Tuning an antibody against an archaeal DUF1894 protein

The starting design is an antibody Fv whose loops sit across the strands, loops and a helix of its target, a DUF1894 domain-containing protein from a Candidatus Woesearchaeota archaeon. Every structure and outcome here comes from prediction, with nothing measured.

The target: MIVRRCSTKGAFEAIPEKNINLNLYKIKLKYETIADLPILVLIKYNNYEITCYKNGKLIIRKCEIKEEAEKIANKIYEDAK

The starting design: VH: EVKLLESGPGLVQPSQTLSLTCTVSGFSLSRYAVSWVRQPPGKGLEWIAAIASQDIKLYNSALKSRLSINRDTSKSQVFLKMNSLQTEDTAIYFCTRQDLKEKTEYWGPGTMVTVSS VL: DIQMTQSPPSLSASLGDKVTITCQASQDIGVDLAWYQQKPGKAPRQLIRYTSELLLGTPSRFSGSGSGRDFSFSISNVASEDIASYYCLQSVNSYTFGAGTKLEIK

A model of the two together, with the target as the first chain:
Amino acid sequence: MIVRRCSTKGAFEAIPEKNINLNLYKIKLKYETIADLPILVLIKYNNYEITCYKNGKLIIRKCEIKEEAEKIANKIYEDAK
Amino acid sequence: EVKLLESGPGLVQPSQTLSLTCTVSGFSLSRYAVSWVRQPPGKGLEWIAAIASQDIKLYNSALKSRLSINRDTSKSQVFLKMNSLQTEDTAIYFCTRQDLKEKTEYWGPGTMVTVSS
Amino acid sequence: DIQMTQSPPSLSASLGDKVTITCQASQDIGVDLAWYQQKPGKAPRQLIRYTSELLLGTPSRFSGSGSGRDFSFSISNVASEDIASYYCLQSVNSYTFGAGTKLEIK
């Protein structure tokens, strides 16, 4: 997993090192889901807003700290198993 | 109370650009996604486009080159543009929103668009 | 793109019958399939999401099943208010509706 700051203020991008088939249905079961769209879901976790793509990419908004974004990404990847 | 209402030109000519507006109330566009679906007379449903938070935009791949979706969150409006209209674009156009928590969907009544010379 | 093949295109039933409509996806879509009802002159209404989850206000005589590529929608004890067109929808890669099934009551 590679985590890097987005051009959007207060956002991080998490990218799995290999493309994966992220189980969006399991994510929807565990998190408050804001939107369910083709190839992605938007969820809320604490004060964070997270876009979860089916290929495993995550956009973690309202997060200012890289290490926290890494924790969130790892939690989401584990919860999708 | 959640409501969606479509508005559009009614009659347009081929090759012109369609402009549709979905005006919403009872929820924030900054949080909820809105989709457009159309239905030609006597035919089935076709999903067209969606716009969500973070300005995420999705388009039907067959129509993508002619479509543009935008929103004005402060006015509670979603806009759909479709270029290069043809008679096959004649349809009722609906806007819709999911409510995943309450296990329901909200639909507007639809607006008829006729593309004819 | 994912194609949805819905069968039959039309269906005639007597009151109290059980009817079944099928959708086949061109590729594996897991359980990401919904069923819609559309009465004449009205906006569509989602009845079922995620293959088998009934939405608010959907009568329990409606049911859905399947996974992967093959999905079924059933109405037990068909009533006159069930006269409508029915559509499946996949939501894995874009949205694709089936062509629809028109249900009539004899």

Numbering runs sequentially along each chain. Heavy-chain Ala33, Ile56 and Leu58 cover a hydrophobic patch made of target Leu37, Pro38 and Leu40, while heavy-chain Gln54 hydrogen-bonds to target Thr51. At the helix, light-chain Val31 and Tyr50 rest against target Tyr25, and light-chain Asp32 forms a salt bridge with target Lys28. Each mutant is built from, and compared with, the current lead, the best design so far.

What happens with heavy-chain Gln98Arg and light-chain Ser94Gly? The calculation disfavors the pair. The original residues only graze target Asp36 and Pro38, respectively, and the mutant cannot be placed reliably, so the contacts offer no explanation.

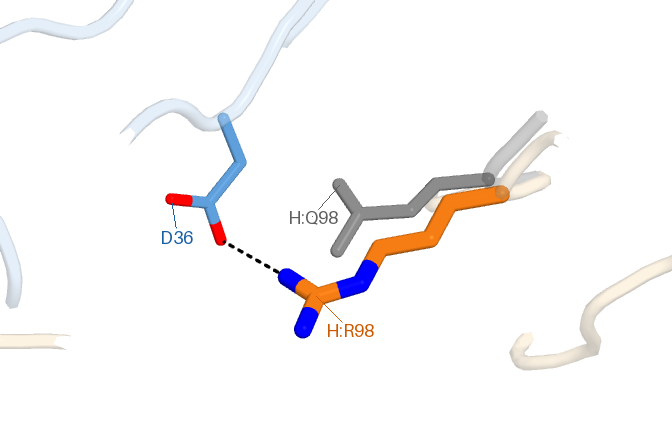
Heavy-chain Gln98Arg beside target Asp36, with the old side chain gray, the new one orange and the target blue. Here and below, any dashes link polar atoms that lie close in one sampled model; the text counts only contacts that most of the models share.

How does heavy-chain Ala33Leu fare alone? It is disfavored too. Alanine sits against target Leu37, and leucine would offer more hydrophobic surface, but the predicted complex is too uncertain to show what it does.

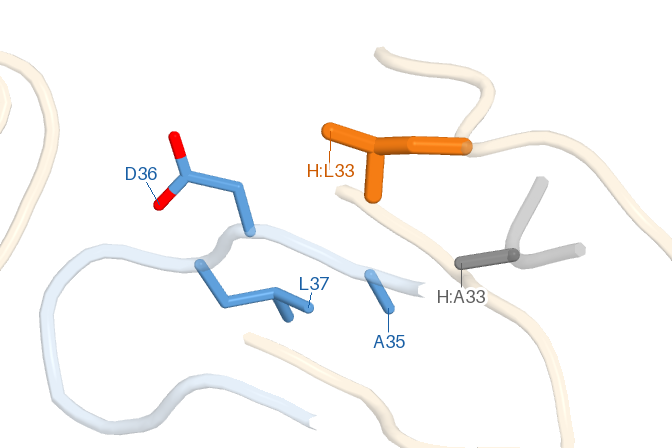
Heavy-chain Ala33Leu near target Ala35, Asp36 and Leu37.

What about heavy-chain Ala52Trp with light-chain Tyr50Val? The calculation goes against them and finds no dependable arrangement. A bulky ring replaces a methyl group at the edge of target Leu37, while the ring against target Tyr25 disappears. Either could be responsible.

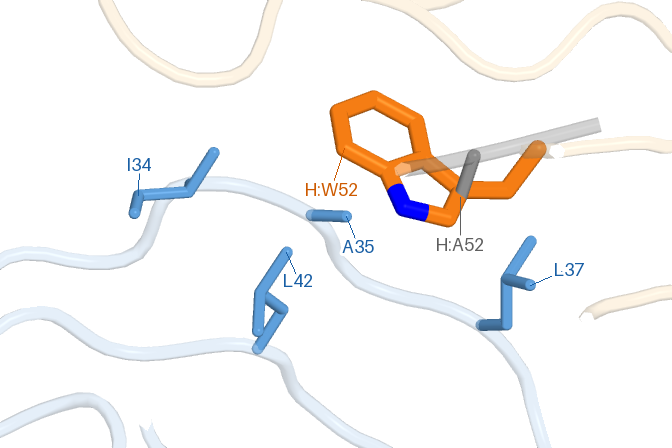
Heavy-chain Ala52Trp among target Ile34, Ala35, Leu37 and Leu42.

What do light-chain Val31Ile, Ser94Gly and Tyr95Phe do together? The calculation is roughly indifferent, so the lead stays. Isoleucine loses valine's contact with target Tyr25, and glycine brushes target Ile39. Phenylalanine still meets target Pro38 but, lacking a hydroxyl, drops the hydrogen bond to the target's Asp36 backbone. That bond seems dispensable in this combination.

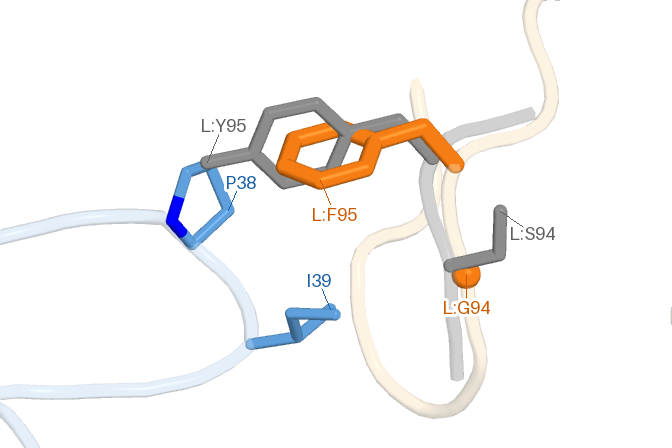
Light-chain Tyr95Phe and Ser94Gly by target Pro38 and Ile39, with the old binder overlaid on the new pose.

How about heavy-chain Ser53Thr and Leu100Ile plus light-chain Tyr50Leu? This mutant is disfavored, and its position is unresolved. The swaps alter a marginal contact with target Leu42 and closer ones with target Thr33 and Tyr25. Losing the aromatic ring is again a possible cause.

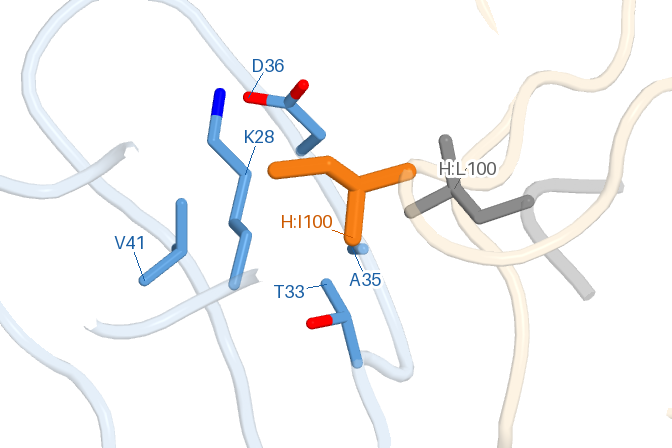
Heavy-chain Leu100Ile, overlaid on the earlier pose, near target Thr33, Ala35 and Asp36.

What comes of heavy-chain Ala52Asp with light-chain Tyr50Thr? The calculation disfavors them. There is no trustworthy structure to inspect, but a charge beside hydrophobic target Leu37 and a smaller partner for target Tyr25 are both plausible costs.

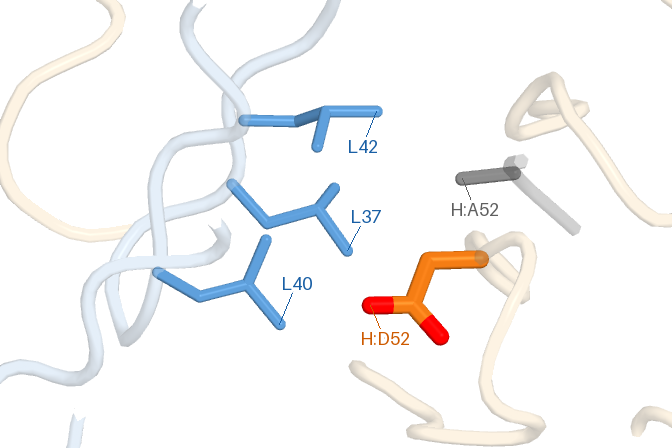
Heavy-chain Ala52Asp near target Leu37, Leu40 and Leu42.

And light-chain Ser91Asn with Ser94Gly? This pair is favored and becomes the current lead. Both serines skim target Pro38. Asparagine now lightly touches target Asp36 and Ile39, and glycine grazes target Pro38 and Ile39. Elsewhere, heavy-chain Gln98 settles against target Asp36, and heavy-chain Leu58 takes over from Ile56 at target Leu40. The benefit may come from this resettling.

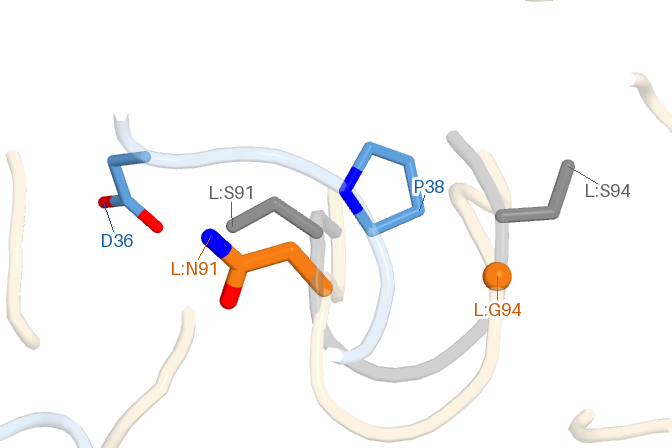
Light-chain Ser91Asn and Ser94Gly beside target Asp36 and Pro38.

What does heavy-chain Gln54Tyr do? The calculation strongly favors it, and it is carried forward. In the preceding lead, glutamine hydrogen-bonds to target Glu49 and leans on target Arg61. Tyrosine keeps both interactions and also lies against target Leu42 and Glu49. It probably suits this mixed surface because it offers a broad ring while still being able to hydrogen-bond.

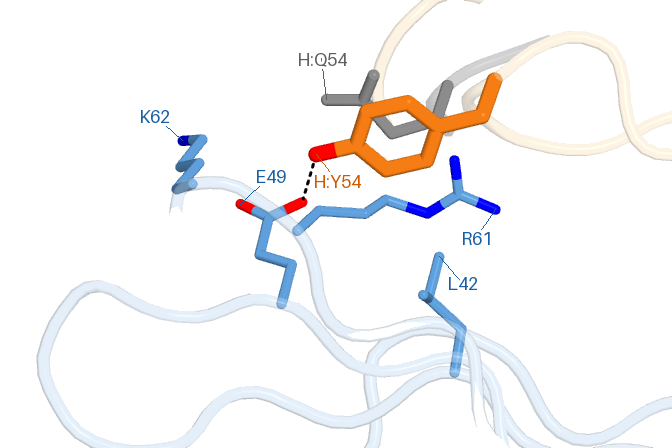
Heavy-chain Gln54Tyr with target Leu42, Glu49, Arg61 and Lys62.

How do heavy-chain Ala50Thr and light-chain Asn91Val and Val92Phe fare? They are disfavored. Phenylalanine gains contact and a backbone hydrogen bond with target Lys54, but valine cannot make the hydrogen bond to target Asp36 that Asn91 has in the current lead. Threonine, like alanine, hardly reaches target Leu37, and the heavy chain loses contacts at target Leu37, Pro38 and Thr51. The losses apparently outweigh the gains.

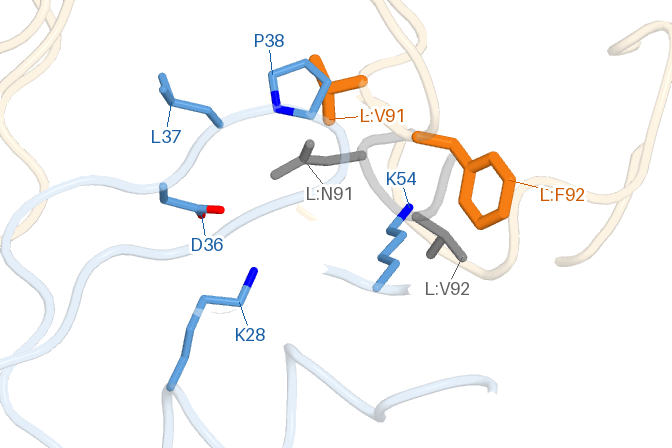
Light-chain Val92Phe and Asn91Val near target Asp36, Pro38 and Lys54.

What about heavy-chain Leu100Val and Thr104Ala with light-chain Val92Glu? The calculation favors the set, and all three join the lead. Glutamate turns a faint contact with target Lys54 into a salt bridge and a backbone hydrogen bond. Heavy-chain Val100 keeps leucine's contact with target Thr33 but gives up Ala35 and Asp36, while position 104 has no steady contact either way. The charge pair is a likely contributor, though it is not tested alone.

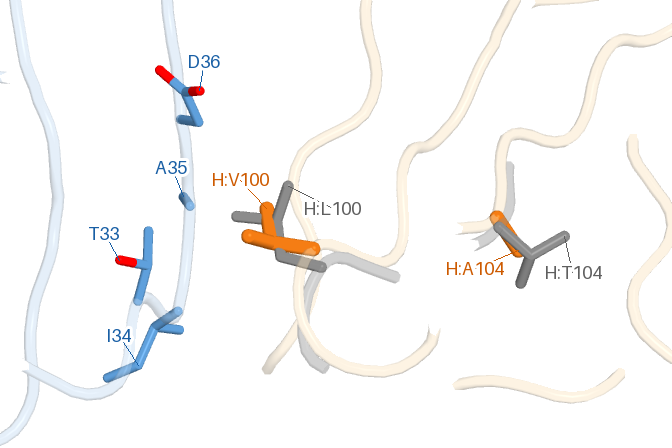
Heavy-chain Leu100Val and Thr104Ala with target Thr33 through Asp36.

What follows from heavy-chain Ala33Leu, Leu58Asp and Gln98Arg? The mutant is strongly disfavored. Leu33 reaches target Ala35 as well as Leu37, but aspartate largely abandons Leu58's contacts with target Leu37, Ile39 and Leu40. Arginine loses the hydrogen bond that Gln98 now makes to the target's Asp36 backbone. A charge facing a greasy patch and a lost bond could both hurt.

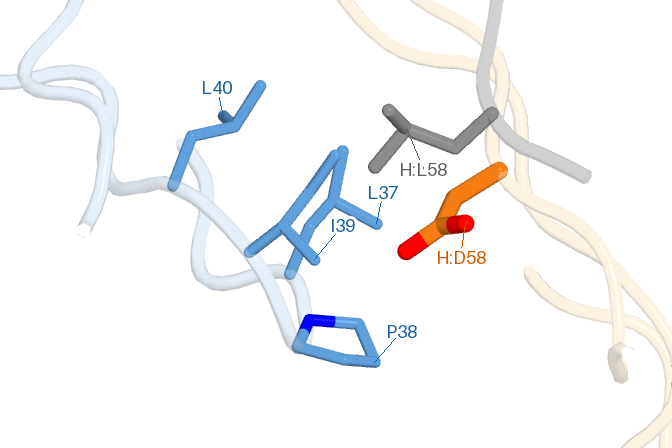
Heavy-chain Leu58Asp beside target Leu37, Pro38, Ile39 and Leu40.

How do heavy-chain Tyr54Trp, Ile56Asn and Leu58Asp compare? The calculation comes down heavily against them and yields no reliable complex. They replace the tyrosine bonded to target Glu49, the isoleucine against target Thr51 and the leucine on the hydrophobic patch, so the blame cannot be divided.

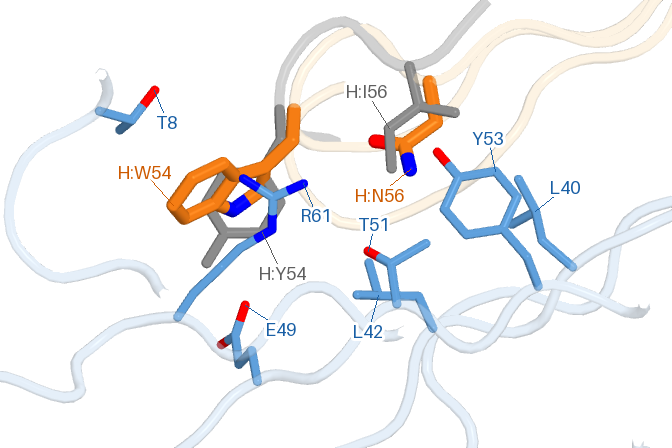
Heavy-chain Tyr54Trp and Ile56Asn, overlaid on the earlier pose, near target Leu42, Glu49, Thr51 and Arg61.

And heavy-chain Tyr54Leu and Gln98Tyr with light-chain Tyr95Met? These are also disfavored by a wide margin, with the binder's placement uncertain. The outgoing residues all hydrogen-bond to the target, Tyr54 to Glu49 and the others to the Asp36 backbone. Disturbing them together may remove too much polar anchoring.

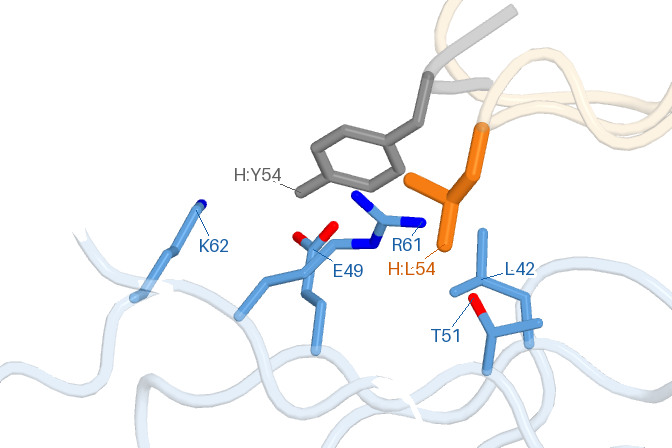
Heavy-chain Tyr54Leu, overlaid on the earlier pose, near target Leu42, Glu49 and Arg61.

What happens with heavy-chain Ala33Leu and Leu58Tyr plus light-chain Asp32Glu? The calculation favors this mutant, making it the current lead. Where aspartate lay against target Tyr25, the longer glutamate forms a salt bridge with target Lys28, despite approaching the like-charged target Asp36. Leu33 keeps contact with target Leu37, which Tyr58 only brushes. Meanwhile, heavy-chain Ile56 regains target Leu40 and heavy-chain Lys101 pairs with target Glu32. The salt bridges may offset lost backbone hydrogen bonds to target Pro38 and Lys54. Ala33Leu, disfavored alone earlier, is evidently tolerated in this setting.

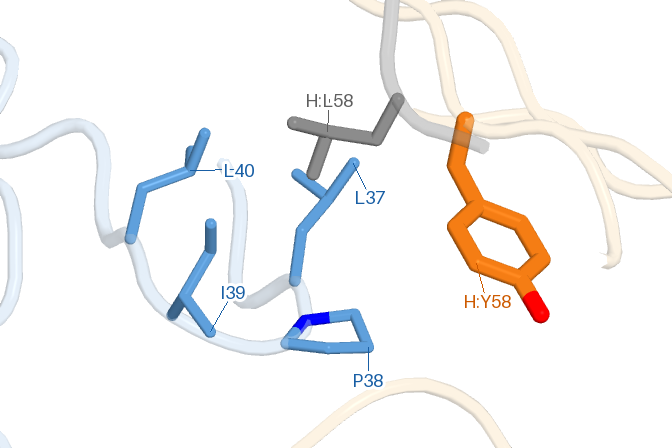
Heavy-chain Leu58Tyr beside target Leu37, Pro38, Ile39 and Leu40.

How about heavy-chain Ser53Gln and Gln98Arg with light-chain Glu32Tyr? They are strongly disfavored. Gln53 fits more closely than serine against target Ile34 and Leu42, but arginine again loses the bond to the target's Asp36 backbone. Tyrosine trades the salt bridge with target Lys28 for a hydrogen bond to the target's Tyr25 backbone. The new contacts seem to be poor compensation.

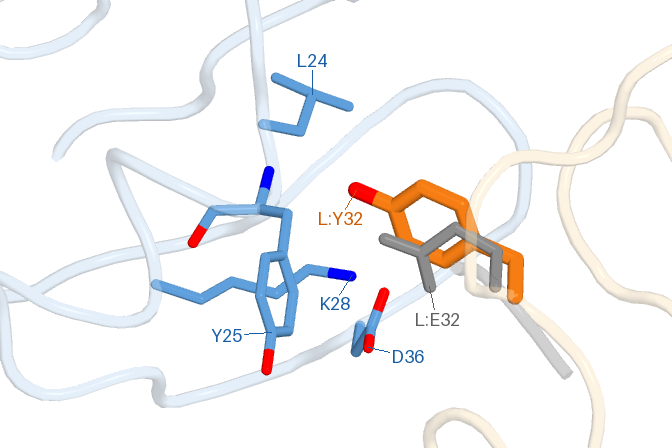
Light-chain Glu32Tyr near target Tyr25, Lys28 and Asp36.

What does light-chain Tyr50Phe change? The calculation has no clear preference, and the lead keeps tyrosine. Phenylalanine still rests against target Tyr25 and Lys28 but lacks the hydrogen bond to target Asp36. This suggests that the ring matters more than the hydroxyl, which fits the disfavored mutants carrying valine, leucine or threonine here.

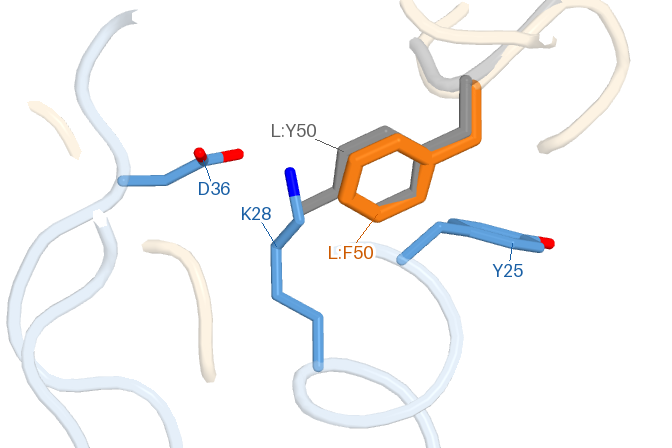
Light-chain Tyr50Phe with target Tyr25, Lys28 and Asp36.

The best design overall, strongly favored over the start and confidently modelled, carries heavy-chain Ala33Leu, Gln54Tyr, Leu58Tyr, Leu100Val and Thr104Ala, with light-chain Asp32Glu, Ser91Asn, Val92Glu and Ser94Gly.

Its sequence: VH: EVKLLESGPGLVQPSQTLSLTCTVSGFSLSRYLVSWVRQPPGKGLEWIAAIASYDIKYYNSALKSRLSINRDTSKSQVFLKMNSLQTEDTAIYFCTRQDVKEKAEYWGPGTMVTVSS VL: DIQMTQSPPSLSASLGDKVTITCQASQDIGVELAWYQQKPGKAPRQLIRYTSELLLGTPSRFSGSGSGRDFSFSISNVASEDIASYYCLQNENGYTFGAGTKLEIK

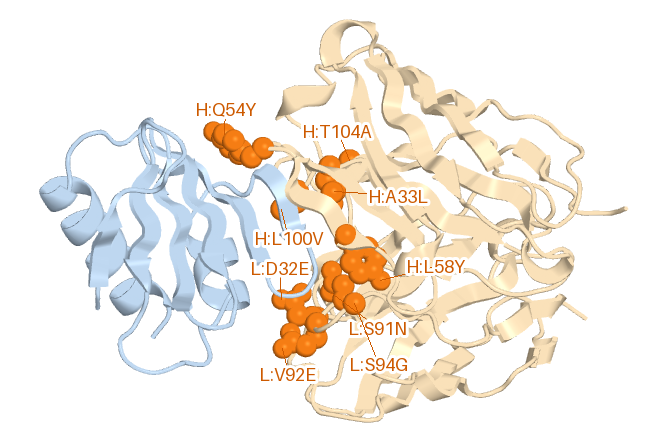
The final complex, with the target pale blue, the binder pale orange and side chains that differ from the start as orange spheres.

Against this target, the predictions favor hydrophobic contact supported by well-placed polar groups. The clearest preference is for tyrosine at heavy-chain 54, spanning target Leu42, Glu49 and Arg61. Nonpolar side chains at heavy-chain 33, 56 and 100 cover target Leu37, Leu40 and Thr33. Aromatic rings at light-chain 50 and 95 meet target Tyr25 and Pro38, and their hydroxyls appear optional. Favored designs keep heavy-chain Gln98 against target Asp36, and the best pairs glutamates at light-chain 32 and 92 with target Lys28 and Lys54, and heavy-chain Lys101 with target Glu32.

The predictions argue against tryptophan or aspartate at heavy-chain 52, aspartate at heavy-chain 58, replacing heavy-chain Tyr54 or Gln98, and removing the ring at light-chain 50. Each of those warnings comes from combined swaps, so none is pinned to a single residue.